Tuning a minibinder against a Timema ARM-repeat protein

The target is an ARMC5-like ARM-repeats domain-containing protein from Timema, or possibly one domain of it: MSNSGDVSDEVATVLRTLKSTSSSKLYKVLVKLRSLLGGSRDGLCVVESLLQDSESLKEVLKCLEQTNEKLIDVALSLLGQCCYMKEDIRLKVCEYGVIPPLVVILRNMTRDCVLCRASRLVGNLAQTPSVAQQLHSAEIVAPLVTILGTKNTSNSTILMTIRALSWYISAQGYDMFQRITSMPSSGS

The starting design is a minibinder of 64 residues: MSIEELEEQIKGLEESIERFRELRDAYRSKGDEEKAEYYEEMIEILEKRKREAEEELEEAKRKQ

A model of the two together, with the target as the first chain:
Amino acid sequence: MSNSGDVSDEVATVLRTLKSTSSSKLYKVLVKLRSLLGGSRDGLCVVESLLQDSESLKEVLKCLEQTNEKLIDVALSLLGQCCYMKEDIRLKVCEYGVIPPLVVILRNMTRDCVLCRASRLVGNLAQTPSVAQQLHSAEIVAPLVTILGTKNTSNSTILMTIRALSWYISAQGYDMFQRITSMPSSGS
Amino acid sequence: MSIEELEEQIKGLEESIERFRELRDAYRSKGDEEKAEYYEEMIEILEKRKREAEEELEEAKRKQ
């Protein structure tokens, strides 16, 4: 459809800008990309474009390793929504290394809105069992439980963190239990 | 927080606590006390959060 073609061109232009822009302008480019993602007609086009453009997706992931909290926040929002919408992008972001910086964010950052978005991203990732296994191997449970044990955590962050634990356990539950019960005893 | 949201929290906490107890018991039966203790500590945190959510739920119901 012609509208689909026009949206695809707009997304391609934003992704080209993402790959060529300086670090000082990254926030505005990601805000634009998130806006397109949230549009009712544009959202799937953004996800499909990121799936086909590994360089753009990797640039978004690199933003999680920055010190700029605003940049981290918008990148988490973008990744969270993409991973909500399509399983294929969950697989891609894990392949490109989303889990290590996500663990660092959950363990070390104190801004409540960032923890909320990071927890939401964990929950969306955990819906795919192979990704939930990688989250388990990274010991994602400990920082999530710590967030729940922290005084003054907002209600939104509590809800997203419990949701993340629920998806993680549901995806891991029976299989992980079976693996443990079939292991040899670890006695001395 | 709405009654529905509190009920969702409590249900999720109950499911997590039950699963973590199963994991604790499985690791303990295999002699891995370090991992069993790890899950025990997490159960305690989750149980405290559940009690807080239950108190908030009771208060919210009284205000309806």

The site is a mostly helical stretch near the target's C-terminus, rich in nonpolar side chains. The binder's first helix runs along target I158, I162, I169, M176, F177 and I180, while its second helix covers V141 and V145. Binder K30 and R49 add hydrogen bonds to the target's backbone.

Nothing here has been measured in a lab: the structures and all effects on binding are computed. Each variant makes one change to the best design so far, called the incumbent, and is compared with it.

1. If the binder is given E15->F, it will likely bind the target far better. The glutamate, on the first helix, has no lasting contact, whereas the phenylalanine lies against target S166 and I169. Binder L46 also picks up target L148. Covering the nonpolar I169 with a ring is a plausible source of the gain, and F15 is carried forward.

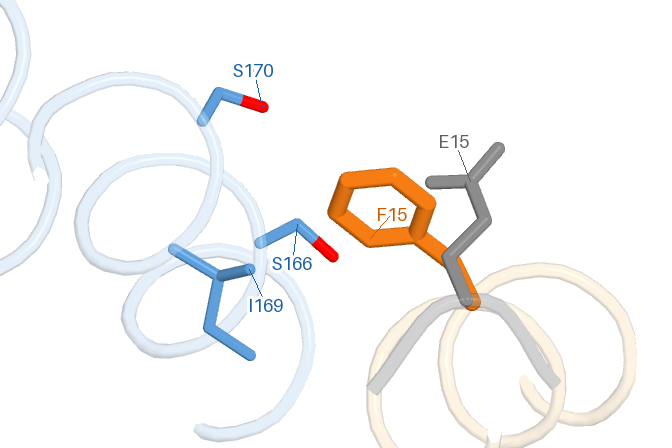
E15->F beside target S166, I169 and S170, with the old side chain in gray, the new one in orange and target residues in blue. Each close-up shows one of several predicted models, with close polar atoms joined by dashes; the text goes by what most predictions agree on, which may be fewer bonds.

2. When you put F20->L into the binder, predicted affinity for the target falls. The phenylalanine spans target V141 and I169, but leucine reaches only I169. The binder also shifts, making some new contacts while losing others, including the salt bridge from its E8 to target R163. The smaller side chain seems to seat the helix less well, so F20 stays.

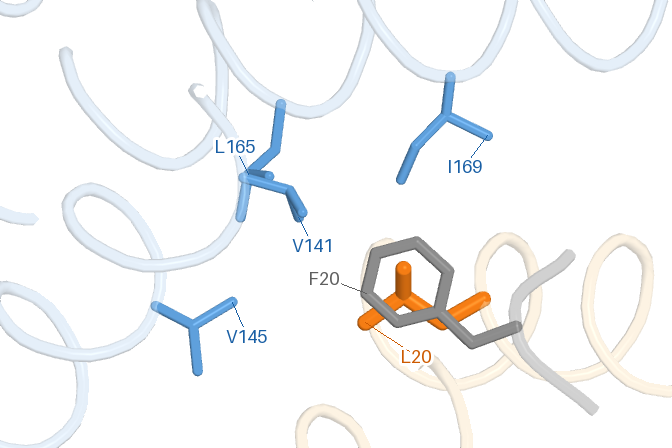
F20->L among target V141, V145, L165 and I169.

3. Judged against the incumbent, A26->R confers greatly diminished binding in the prediction. The alanine rests on target F177 and I180. With arginine the binder cannot be placed reliably, so there are no new contacts to inspect. A long, charged side chain probably does not fit where a methyl group meets this nonpolar surface.

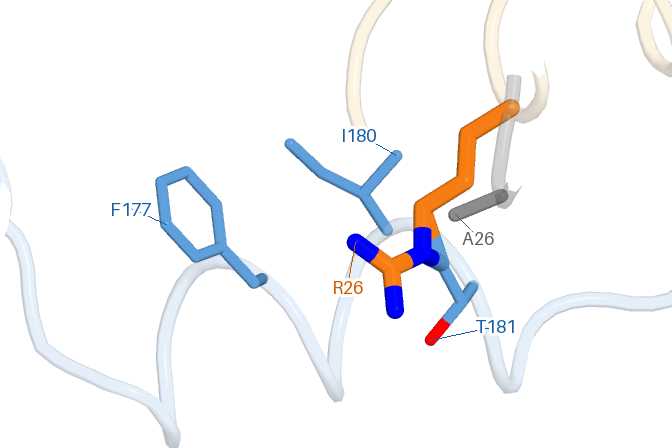
A26->R near target F177, I180 and T181.

4. Consider L23->Y. Relative to the incumbent, computed affinity is raised substantially. Leucine touches target M176 and F177, while tyrosine touches M176 and I180. Binder Y27 gains target M183, although binder K30 loses I180 and M42 loses A142. The broad ring may fit this patch better, and Y23 joins F15 in the incumbent.

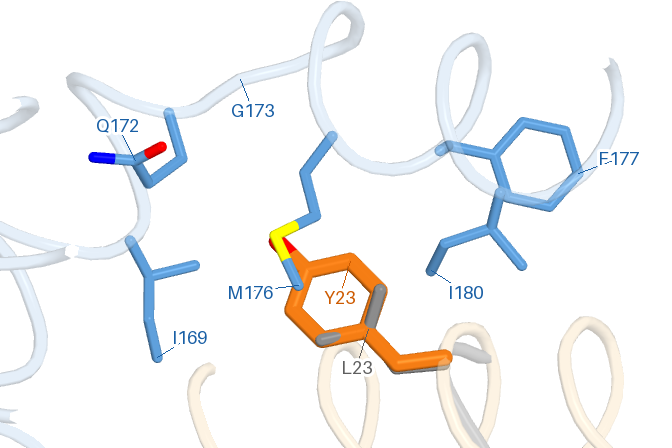
L23->Y with nearby target residues, including M176, F177 and I180.

5. Basically, Q9->M pushes predicted binding neither up nor down to any real degree. Methionine keeps the glutamine's contacts with target I158 and I162 and adds L159, while binder M42 loses target V141. The gain and loss may offset each other, and the incumbent keeps Q9.

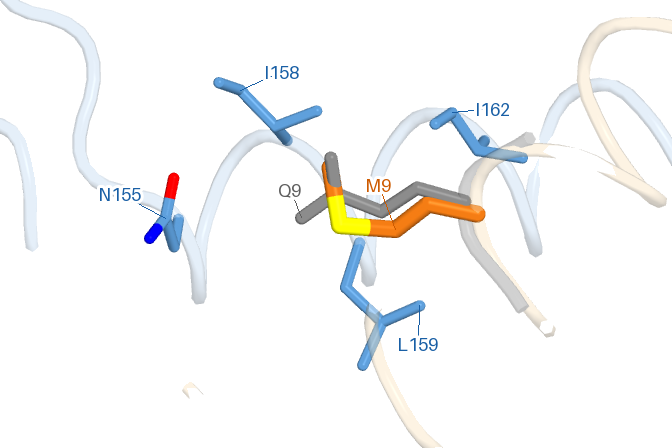
Q9->M beside target N155, I158, L159 and I162.

6. The thing to know about F20->N is that it is expected to weaken the interaction severely. In the incumbent, the ring sits among target V141, L165 and I169. Asparagine yields no trustworthy bound arrangement. A small polar amide is presumably a poor partner for these hydrocarbon side chains, and the change is dropped.

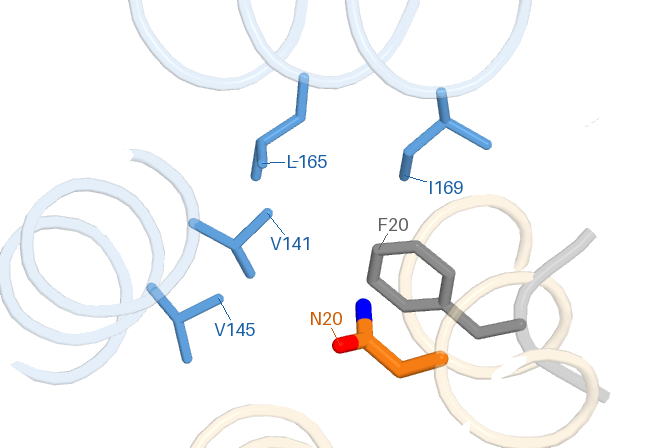
F20->N among target V141, V145, L165 and I169.

7. If the binder is given E22->D, it will likely bind the target much as before. Glutamate only grazes target F177 in the incumbent, and the shorter aspartate does the same. With the charge preserved, there seems to be little to gain or lose, and E22 remains.

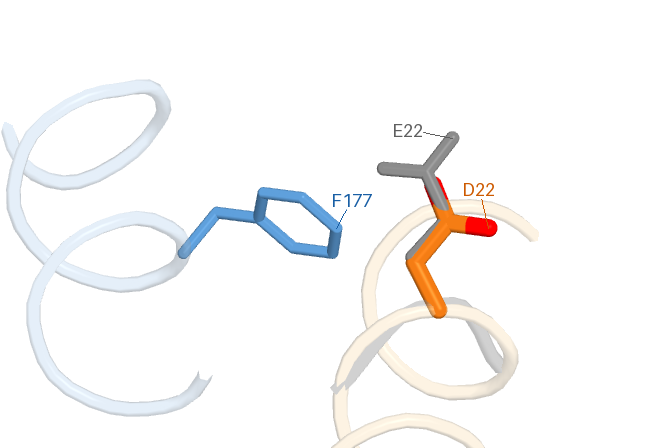
E22->D next to target F177.

8. When you put E56->Y into the binder, modelled affinity roughly holds. This second-helix glutamate just brushes target N155, and tyrosine finds no stable partner. An aromatic ring apparently adds little without a surface to lie on, so it is not adopted.

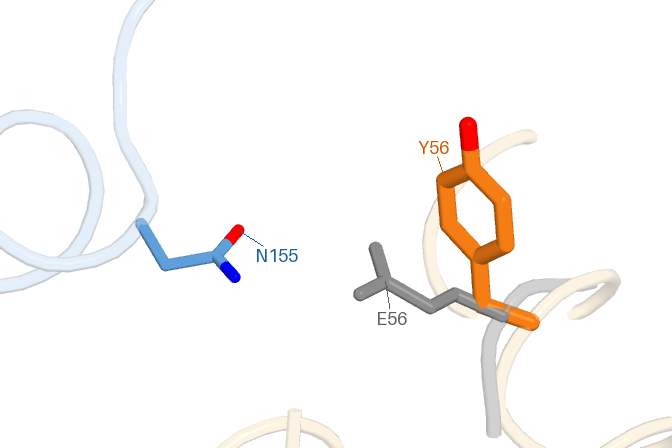
E56->Y near target N155.

9. Judged against the incumbent, F20->M is predicted to diminish binding. Methionine keeps target L165 and I169 but gives up V141, which binder Y38 now touches. As with leucine, being nonpolar does not seem enough to replace the reach and flat shape of phenylalanine. F20 is retained.

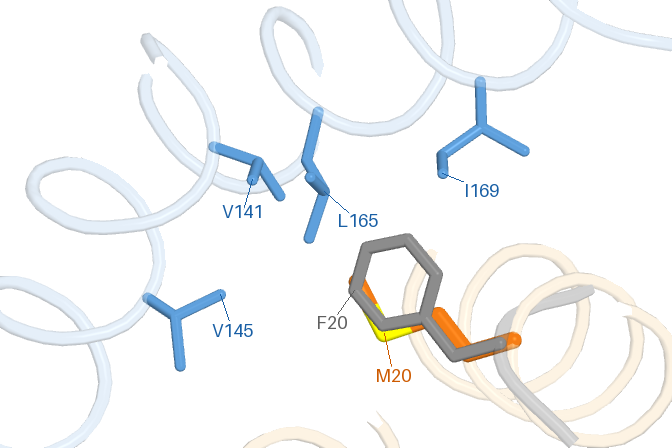
F20->M among target V141, V145, L165 and I169.

10. Consider A26->E. Relative to the incumbent, predicted affinity is lowered sharply. Glutamate trades the alanine's packing against target F177 and I180 for a hydrogen bond to Q178. Binder Y27 also loses target I180 and M183, and binder K30 loses its hydrogen bond to the T181 backbone. The larger, charged residue probably pries this end of the helix away, so alanine stays.

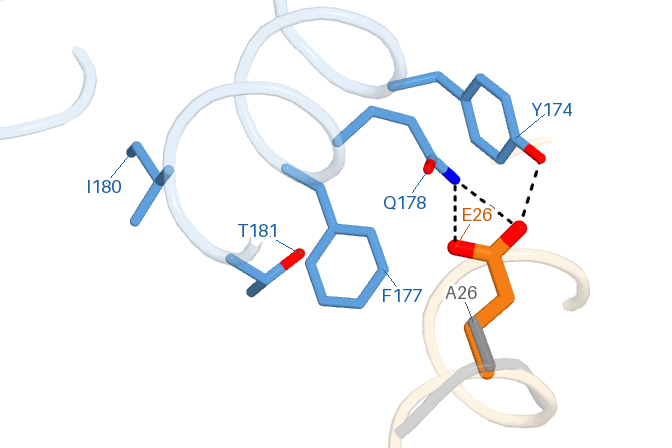
A26->E with target Y174, F177, Q178, I180 and T181.

11. Basically, Y39->F pushes computed binding steeply downward. The tyrosine, on the second helix, makes only glancing contact with target M176. Phenylalanine settles against that residue, and binder M42 gains target A142. These contacts do not explain the loss. The hydroxyl may have a role they do not reveal, and Y39 is kept.

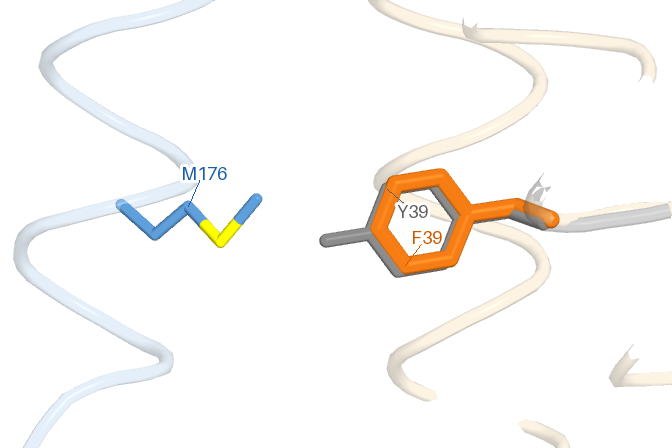
Y39->F next to target M176.

12. The thing to know about F15->E is that it weakens the modelled interaction. Restoring the original glutamate replaces a ring lying across target S166, I169 and S170 with a faint touch on S166. Binder R19, Y23 and M42 gain contacts, apparently too little to compensate. This agrees in direction with the first variant, and F15 remains.

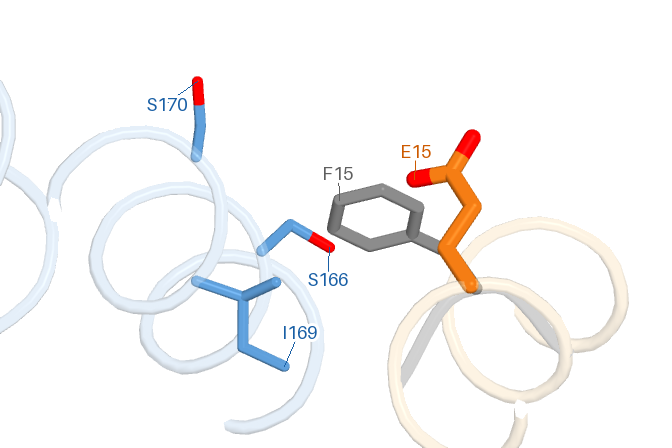
F15->E beside target S166, I169 and S170.

13. If the binder is given F15->T, it will likely bind the target worse. Threonine keeps no consistent hold on the ring's partners, target S166, I169 and S170, though binder Y23 gains target F177. Since a neutral residue also falls short, the value of F15 probably lies in covering this surface, beyond simply removing a charge.

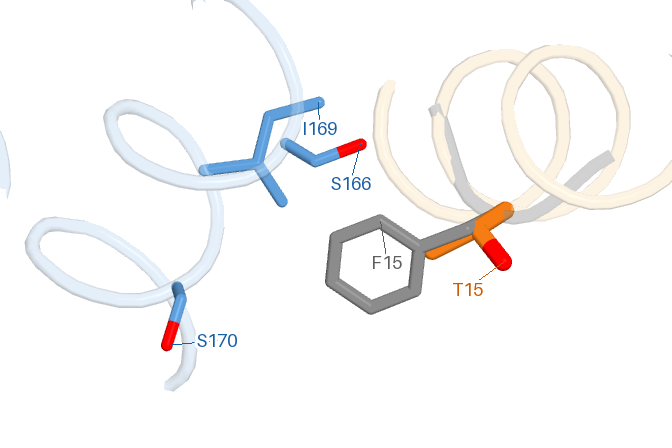
F15->T beside target S166, I169 and S170.

14. When you put R19->Y into the binder, expected affinity falls. Arginine leans on target I169, and tyrosine keeps that contact while adding G173. The packing offers no clear reason for the decline, though the arginine's charge or flexibility could matter. The incumbent keeps R19.

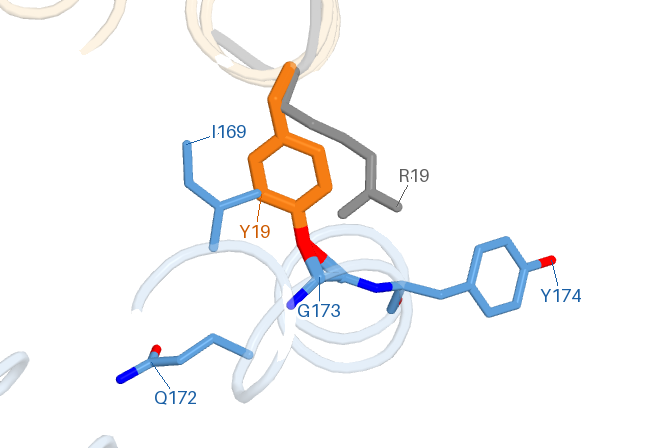
R19->Y near target I169, Q172, G173 and Y174.

15. Judged against the incumbent, K48->A confers no appreciable change in predicted binding. Neither residue at this second-helix position stays in touch with the target, which probably explains why trimming the side chain matters so little. The change is not carried forward.

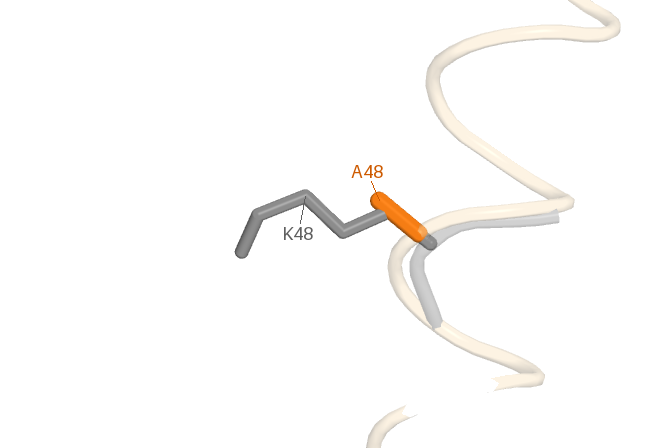
K48->A, with no target residue close enough to be drawn.

16. Consider S16->N. Relative to the incumbent, computed affinity is about level. Serine only skims target L165, S166 and I169. Asparagine nestles against L165 and I169 and hydrogen bonds to S166 and the backbone of I162. The cost of taking its amide out of water may cancel those gains, and S16 stays.

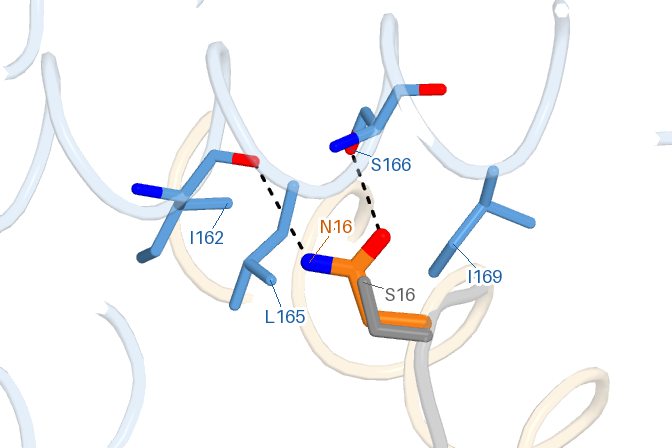
S16->N among target I162, L165, S166 and I169.

The best design overall carries E15->F and L23->Y. It is predicted to bind far better than the start, with a confidently modelled interface.

Its sequence is: MSIEELEEQIKGLEFSIERFREYRDAYRSKGDEEKAEYYEEMIEILEKRKREAEEELEEAKRKQ

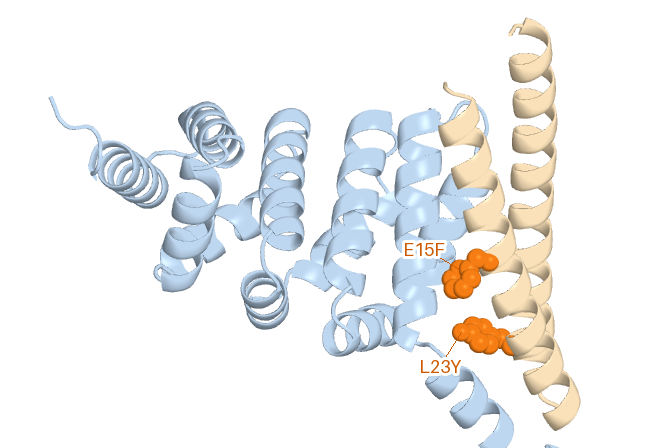
The whole final complex, with the target in pale blue, the binder in pale orange and the changed side chains, F15 and Y23, as orange spheres.

For this target, the predictions favor a first helix that lays aromatic rings along the nonpolar surface. Binder F15 covers target S166, I169 and S170, binder F20 spans V141, L165 and I169, and binder Y23 meets M176 and I180. Position 26 does best, among the residues tried, as a small alanine against target F177 and I180. Binder R19 and Y39 are also preferred over their tested replacements, for reasons the contacts leave open.

Around this core, binder M42, I45 and L46 supply nonpolar packing near target V145, binder K30 and R49 hydrogen bond to the target's backbone, and binder E8 pairs with target R163. None of these positions is varied, so their importance is inferred from the modelled structure alone.

The predictions argue against giving up the ring at binder position 15 or 20, especially for a small polar residue at 20, against long charged side chains at 26, and against removing the hydroxyl at 39. The changes tried at 9, 16, 22, 48 and 56 make little difference, even where they add contacts. What the predictions reward is an aromatic side chain placed where it fits the target's nonpolar surface, with the close approach at A26 left intact.